Side-chain replacements in a nanobody against a WYL domain-containing protein

The target was a WYL domain-containing protein from Pseudomonadota, possibly a single domain of it.

Target sequence: MQIITAIENKQLLSLTYKGLHRTVEPHAVGRSSTGNDVLRCYQITGAHTESGHDWNILTVAKIENLALTGQNFMAAQPDYKRGDKGMVTIYAEL

Starting nanobody, numbered sequentially along the chain: QVQLVESGGGSVQAGGSLRLSCAASGSYFILSAMAWFRQAPGKGREGVAVITAKGTTYDAVKGRFTISQDNAKNTLYLQMNSLKPEDTAMYYCAAVKIYDRYGNLLSESAYDYWGQGTQVTVSS

This is the structural model for those sequences.
């Protein structure tokens, strides 16, 4: 529910991934070609595992402590494109 | 995958109230709709209430039942008030990742994931 709600309403999500707390703009959620549910998001705050990369694709099953923040973002990032090529099925997208 | 477990069923006298819970695990975060269904003995399974990720609700039991959710607990609720003997049924939680926006969310065919059910018995 929360990921779909956040995409539909442009809400920031707080979450923990690979042990690092993050605040993200969720842009798309769907199923990858390997059968995993994945989240395309733009990281606003928190640590990165790779320097200089604010765009992330997260495996939904590995997300911990996910919450709606009550904060909104106004629009998709300028470089965002609908129809995420990493997803064979898109459940929701900006 | 999503696993759904209902609880809160039981026996109550007519006019009473019960609150059903549906605990969800697995891919709860990506569900776009959830619903309560019921099946009385000798009858088909019928939709009772629906909630969408956009917050839209539908209620087939005109003001007596209220669907709600607690996202912090990944839990769906059904508050049942003014219970009648005709409300006696097995109650099921259901969920889906993608639904047809033109489809009927009170139809069991709209849902991919189902709980085991919890019995509600209303005596006169």
């Amino acid at each position: 529910m929360q990921i779909i709600t956040a995409i539909e309403n442009k809400q920031l999500l707080s979450l923990t991934y690979k042990g690092l707390h993050r605040t993200v703009e969720p842009h798309a959620v769907g199923r990858s070609s390997t059968g995993n549910d994945v989240l395309r998001c733009y990281q606003i705050t928190g640590a990165h595992t790779e320097s200089g990369h604010d765009w992330n694709i997260l495996t939904v099953a590995k997300i911990e402590n996910l919450a709606l923040t009550g904060q909104n973002f106004m629009a998709a990032q300028p470089d965002y494109k609908r129809g995420d090529k990493g997803m064979v099925t898109i459940y929701a997208e900006l | 995958q999503v696993q759904l477990v209902e609880s809160g069923g039981g026996s109550v006298q007519a006019g009473g109230s019960l609150r059903l819970s549906c605990a969800a695990s697995g891919s709860y975060f990506i569900l776009s709709a959830m619903a309560w269904f019921r099946q009385a003995p000798g009858k088909g399974r019928e939709g009772v209430a629906v909630i969408t990720a956009k917050g839209t609700t539908y209620d087939a039991v005109k003001g007596r039942f209220t669907i709600s959710q607690d996202n912090a607990k990944n839990t769906l609720y059904l508050q049942m008030n003014s219970l009648k003997p005709e409300d006696t049924a097995m109650y099921y939680c259901a969920a889906v990742k993608i639904y047809d926006r033109y489809g009927n969310l009170l139809s069991e065919s709209a849902y991919d994931y189902w709980g085991q059910g919890t019995q509600v018995t209303v005596s006169s």

All structures and binding changes described here were predicted by computation, and none was measured.

Step 1. For binding the target, Ala53Leu was predicted to be detrimental. In the starting design, the first parent, Ala53 of CDR2 lay against target Met1 and Ile4, with a backbone hydrogen bond to target Thr5. The variant could not be placed reliably on the target, suggesting too little room for leucine.

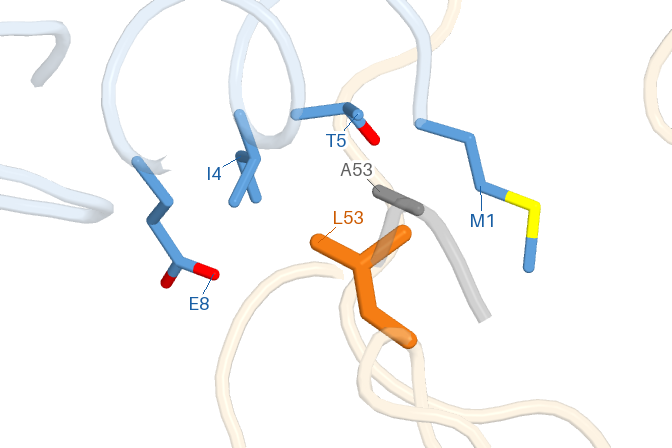
Ala53Leu, with the old side chain in gray, the new in orange, and target Met1, Ile4, Thr5 and Glu8 in blue. The close-ups each come from a single predicted structure, whose polar contacts are dashed; a bond that most other predictions lack is treated as absent in the text.

Step 2. With Ser32Tyr and Ala53His in place, the nanobody was expected to bind far worse. Ser32 in CDR1 had only grazed target Met1 and Ile4, on which Ala53 rested. No dependable complex emerged. Two rings may have crowded this patch, although their effects could not be separated.

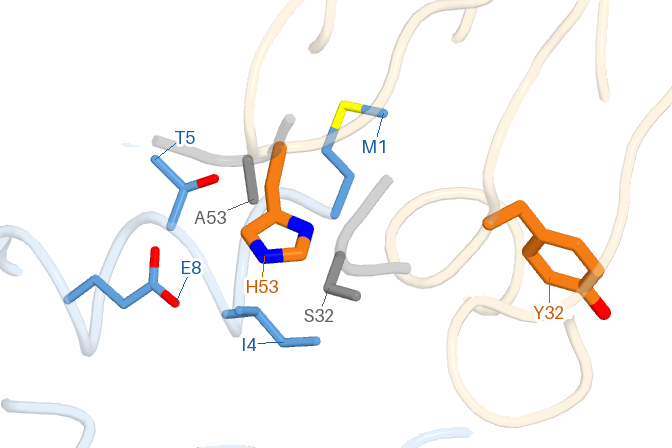
Ser32Tyr and Ala53His near target Met1, Ile4, Thr5 and Glu8.

Step 3. The variant carrying Leu31Val and Lys97Arg had lower predicted affinity than the parent. Leu31 in CDR1 had held target Met1 through packing and a backbone hydrogen bond, while Lys97 in CDR3 formed a salt bridge with target Asp37 and leaned on target Tyr91. Both replacements kept the chemical class but altered shape. The variant's placement was uncertain, leaving the cause open.

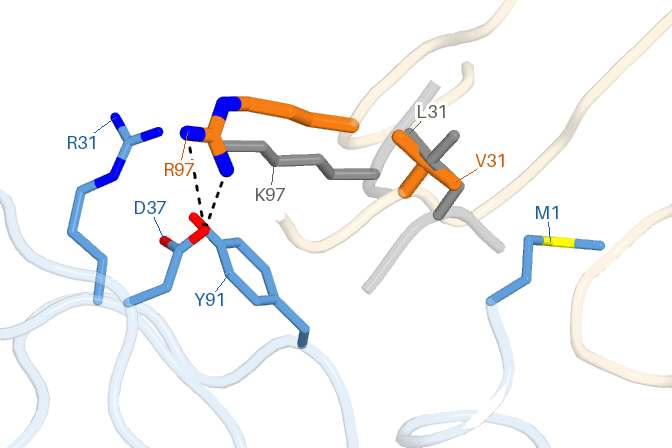
Leu31Val and Lys97Arg with target Met1, Arg31, Asp37 and Tyr91.

Step 4. Phe29Gly was modelled as probably looser than the parent. Phe29 in CDR1 had paired its backbone with those of target Met1, Gln2 and Ile3, and packed against target Gln2, Ile3 and Leu66. No clear binding mode was found. Glycine can make the same backbone bonds, so lost nonpolar surface and added flexibility were likely causes.

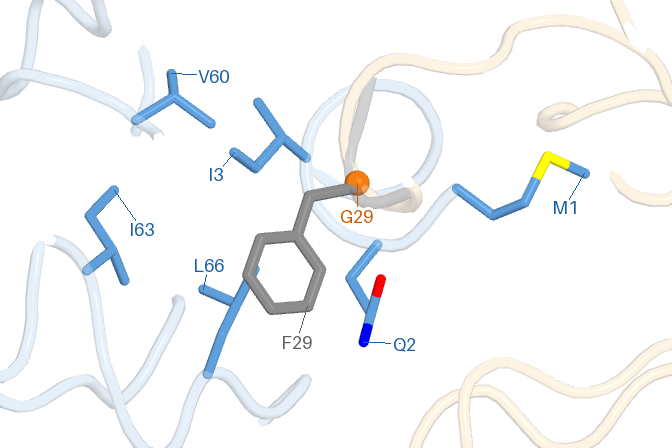
Phe29Gly among target Met1, Gln2, Ile3, Val60 and Leu66.

Step 5. As far as predicted binding went, Leu31Asn was detrimental. The variant had no well-defined position on the target. Asparagine is close to leucine in size but polar, and presumably made a poor partner for the nonpolar side chain of target Met1.

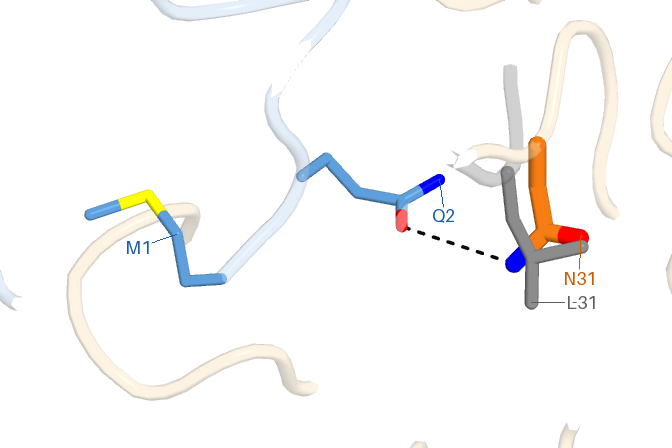
Leu31Asn beside target Met1 and Gln2.

Step 6. With Leu31Arg and Lys54Gln, the nanobody was predicted to bind far worse. The first put a charge where leucine had touched target Met1, and the second removed the CDR2 charge that paired with target Glu8. Either could have been costly, and no trustworthy structure was available to distinguish them.

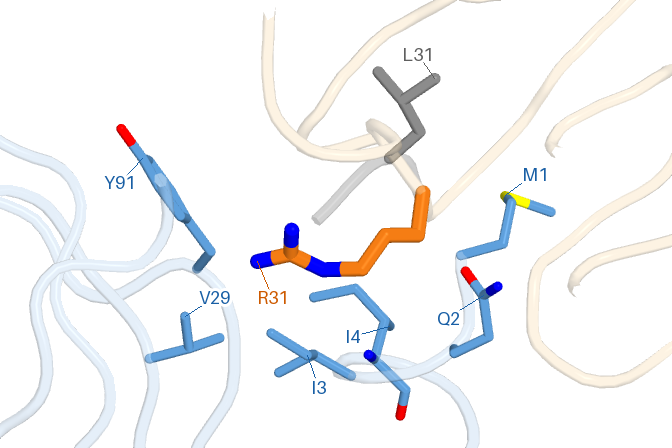
Leu31Arg, overlaid on the parent's pose, near target Met1, Ile4, Val29 and Tyr91.

Step 7. Variant Ile98Lys had higher computed affinity and became the parent. Ile98 in CDR3 had scarcely reached target Ile90 and Tyr91, whereas Lys98 hydrogen-bonded to the backbone of the former and lay against the latter. Lysine seemed to suit this spot because its flexible hydrocarbon stem can pack on a ring while its amine reaches a carbonyl oxygen.

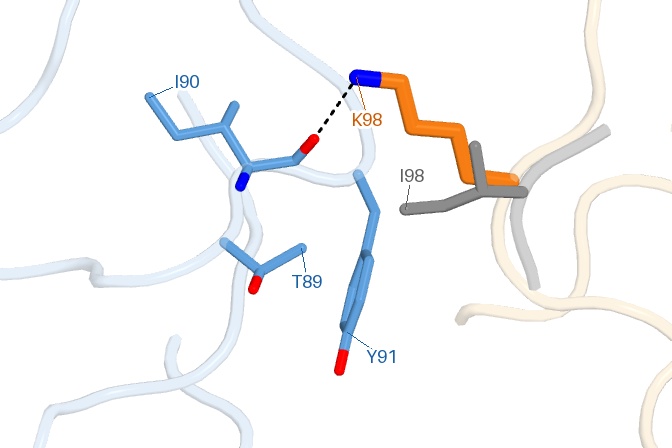
Ile98Lys beside target Thr89, Ile90 and Tyr91.

Step 8. Ser32Tyr with Lys54Asn was modelled as far looser than the parent. Ser32 had by now settled against target Ile4, and Lys54 still formed its salt bridge with target Glu8. The variant gave no reliable pose. Added bulk at 32 and lost charge at 54 had each accompanied a large setback before, but neither was isolated.

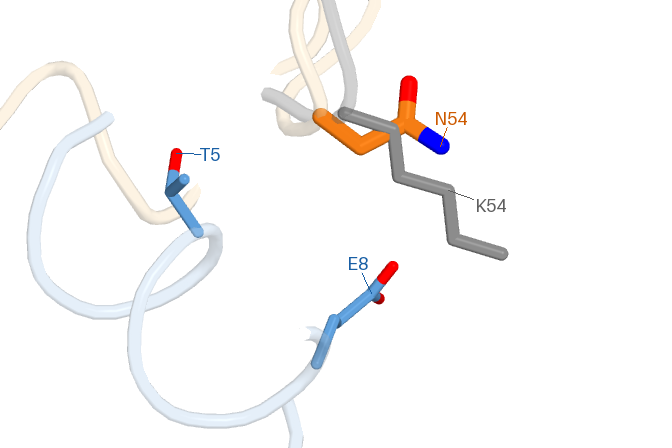
Lys54Asn, superimposed on the parent's pose, with target Thr5 and Glu8.

Step 9. For predicted binding, Tyr28His was detrimental. This CDR1 residue kept its backbone hydrogen bond with target Met1 but stopped packing against target Met1 and Gln2. Binder Leu31 also lost its hold on Met1, and framework Asn71 its packing on Gln2, although binder Met34 gained contact with Met1. The smaller, more polar ring apparently supported the target's N-terminus less well.

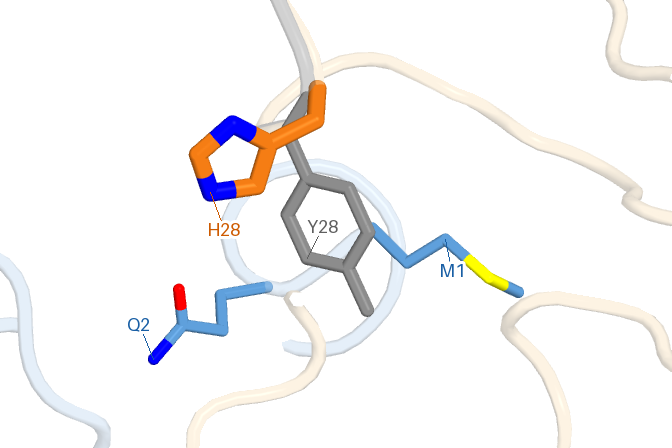
Tyr28His next to target Met1 and Gln2.

Step 10. With Ile30Val and Lys97His in place, binding was expected to be far worse. Ile30 in CDR1 had contacted target Ile3, Asp37, Val60 and Tyr91. No convincing complex was obtained. Valine trims only one carbon, whereas histidine, shorter than lysine and mostly uncharged, would probably forfeit the salt bridge to target Asp37.

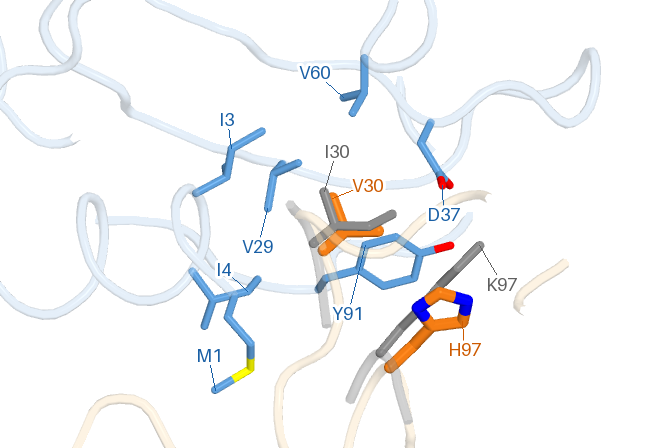
Ile30Val and Lys97His among target Ile3, Asp37, Val60 and Tyr91.

Step 11. The variant with Phe29Leu and Ile30Val gained predicted affinity, and both replacements were carried forward. Leu29 kept backbone bonds to target Met1 and Ile3 and packing on target Ile3 and Leu66, giving up target Gln2 but reaching Val60. Val30 retained target Asp37, Val60 and Tyr91 but lost Ile3. Elsewhere, binder Met34 met target Met1, while binder Tyr28 lost its packing and Leu31 its backbone bond. These mixed changes did not clearly explain the gain. Valine's acceptance here did point toward Lys97His as the main problem in step 10.

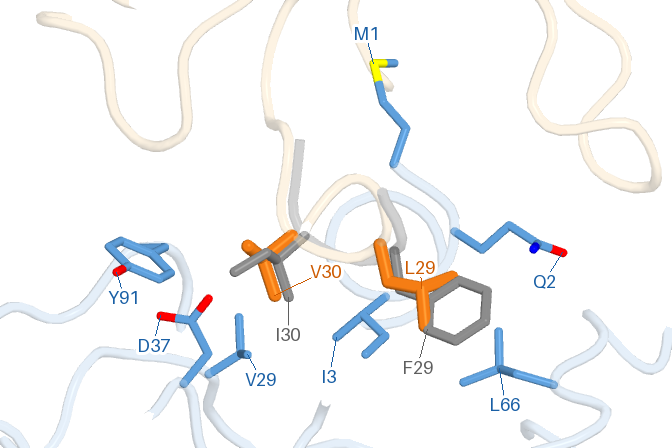
Phe29Leu and Ile30Val with target Met1, Ile3, Asp37, Leu66 and Tyr91.

Step 12. Tyr28Asn was computed to be far looser than the new parent. Tyr28 had retained only its backbone bond to target Met1, which asparagine could also make, yet the variant could not be positioned with confidence. The contacts did not account for this; perhaps a large ring helped shape CDR1.

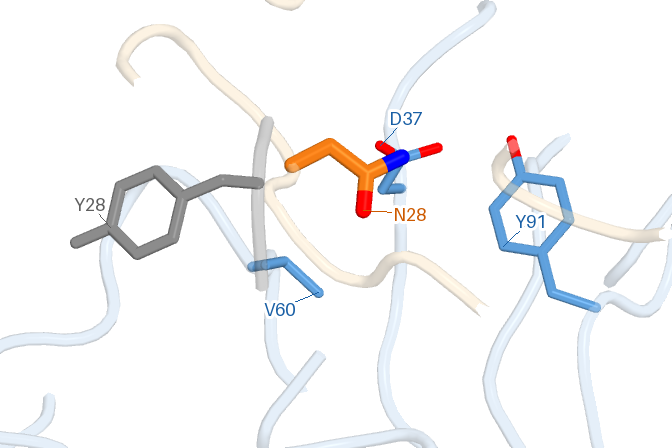
Tyr28Asn, laid onto the parent's pose, with target Asp37, Val60 and Tyr91.

Step 13. As far as modelled binding went, Val30His was strongly detrimental. Val30 had nestled among target Asp37, Val60 and Tyr91, and the variant had no clear binding mode. A site that accepted isoleucine and valine probably could not accommodate a wider, polar ring.

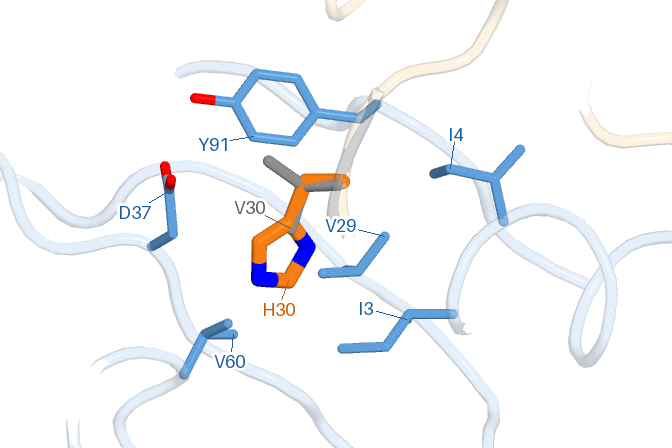
Val30His, overlaid on the parent's pose, among target Ile3, Asp37, Val60 and Tyr91.

Step 14. With Tyr28His and Ile51Asp, the nanobody was predicted to bind far worse. Tyr28 had bonded to the backbone of target Met1, a residue that Ile51 in CDR2 only brushed. The new contacts were uncertain. Histidine had already been unfavorable in step 9, and a charge at the usually inward-facing position 51 may have also disturbed the nanobody's own packing.

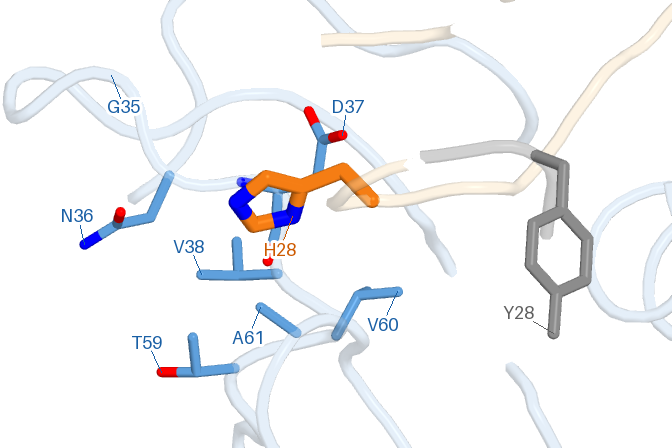
Tyr28His, placed on the parent's pose, near target Asn36, Asp37, Thr59 and Val60.

Step 15. The variant with Tyr28Trp and Ser32Ala had much higher predicted affinity and became the parent. Trp28 kept the backbone bond to target Met1, restored packing on it and hydrogen-bonded to target Gln2. Ala32 touched target Ile4, as serine had. Binder Ser27 gained a hydrogen bond to target Asp37, and at target Met1, binder Leu31 recovered its backbone bond and Ala53 its packing, while Met34 lost contact. The broad indole offered the more obvious explanation, but alanine's nonpolar methyl might also have helped, and neither was tested alone.

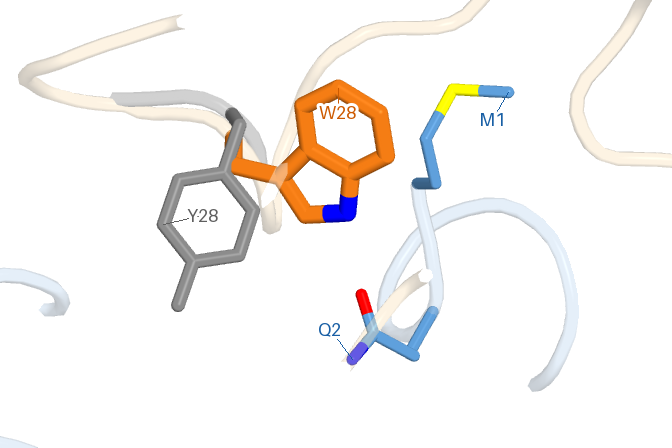
Tyr28Trp beside target Met1 and Gln2.

Step 16. Ser27Lys with Leu29Met was modelled as far looser than the parent. Lys27 in CDR1 exchanged serine's hydrogen bond for a salt bridge with target Asp37, and Met29 kept leucine's contacts except for packing on target Gln2. So large a loss was not evident from the contacts. Binder Lys97 already paired with that aspartate, so another positive charge may have added little.

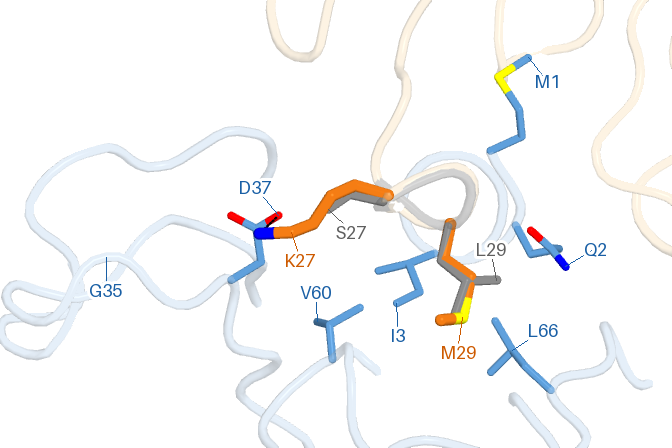
Ser27Lys and Leu29Met with target Gln2, Ile3, Asp37, Val60 and Leu66.

Step 17. For predicted binding, Ser27Thr with Lys97Arg was strongly detrimental. Thr27 lost the hydrogen bond to target Asp37, and binder Ala53 slipped from target Met1. Arg97 kept lysine's salt bridge and packing and even added a hydrogen bond to target Tyr91. As in step 3, arginine accompanied a decline, possibly because of its bulkier tip, but the other replacement could have been responsible.

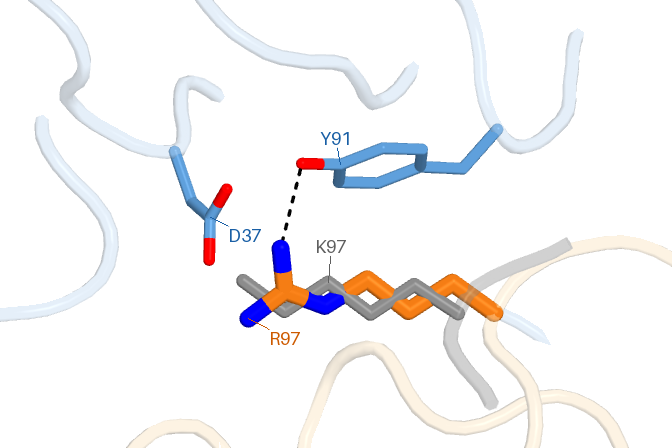
Lys97Arg next to target Asp37 and Tyr91.

Step 18. With Ser27Lys and Val30Lys in place, binding was expected to be far worse. In the parent, Ser27 bonded to target Asp37 and Val30 rested on target Val60 and Tyr91. No dependable pose was found. Burying a long, charged side chain at 30 was probably costly, and Lys27 was already suspect.

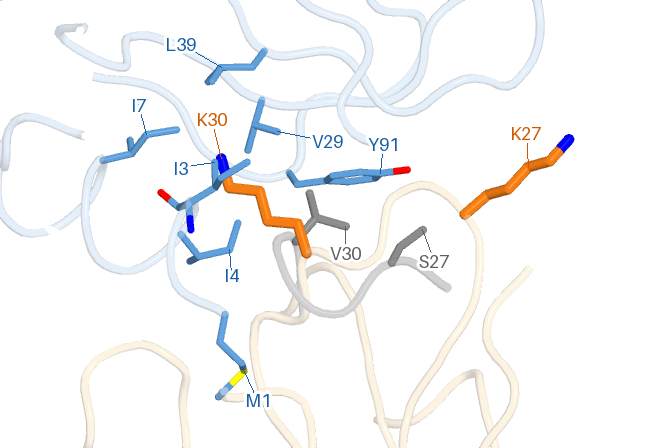
Ser27Lys and Val30Lys, superimposed on the parent's pose, with target Ile3, Ile4, Val29 and Tyr91.

Step 19. The variant with Ala32Ile and Ala53Arg had much lower computed affinity. Both alanines had fitted against target Ile4, with Ala53 also contacting target Met1 and Thr5. The variant could not be placed reliably. As in steps 1 and 2, larger side chains probably prevented a close approach to the target's first helix.

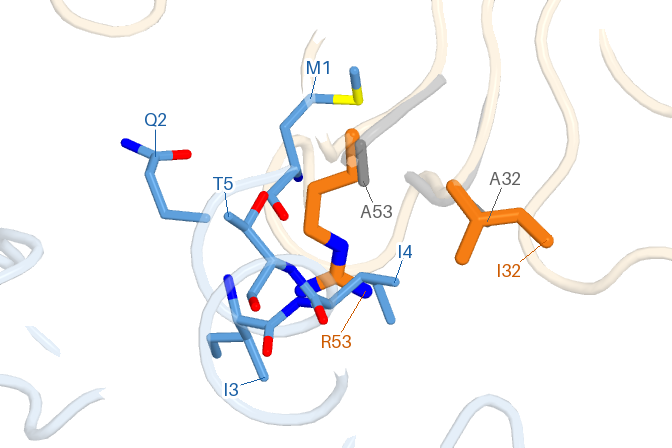
Ala32Ile and Ala53Arg, laid onto the parent's pose, near target Met1, Ile4 and Thr5.

The best design came from step 15 and was predicted to bind far better than the start. It carried Tyr28Trp, Phe29Leu, Ile30Val, Ser32Ala and Ile98Lys.

Final sequence: QVQLVESGGGSVQAGGSLRLSCAASGSWLVLAAMAWFRQAPGKGREGVAVITAKGTTYDAVKGRFTISQDNAKNTLYLQMNSLKPEDTAMYYCAAVKKYDRYGNLLSESAYDYWGQGTQVTVSS

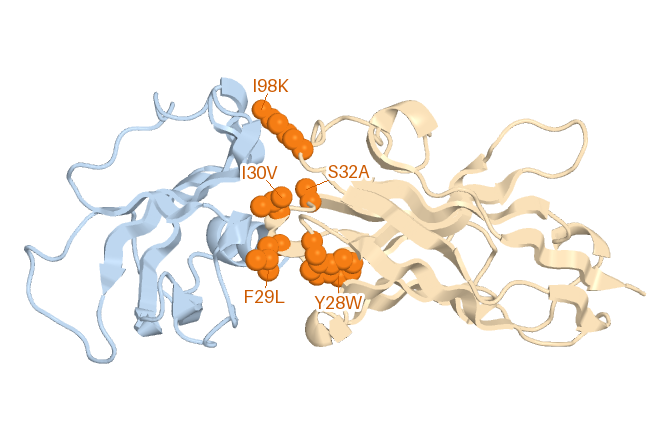
The final complex, with the target pale blue, the binder pale orange and the side chains that differ from the start as orange spheres.

The predictions favored a binder whose CDR1 backbone paired with target Met1 and Ile3. Around that pairing they favored a large aromatic at binder position 28, leucine at 29 against target Ile3, Val60 and Leu66, a compact aliphatic residue at 30, and leucine at 31. Binder positions 32 and 53 did best when small, with alanines facing target Ile4.

Among polar residues, the favored design kept Ser27 and Lys97 at target Asp37, Lys98 at target Ile90 and Tyr91, and Lys54 against target Glu8, though without its earlier salt bridge. Evidence for 27, 32, 54 and 97 came only from paired replacements. The predictions argued against bulk at 32 or 53, smaller polar residues at 28, glycine at 29, and polar or charged side chains at 30 or 31. A new salt bridge or hydrogen bond did not by itself ensure better predicted binding.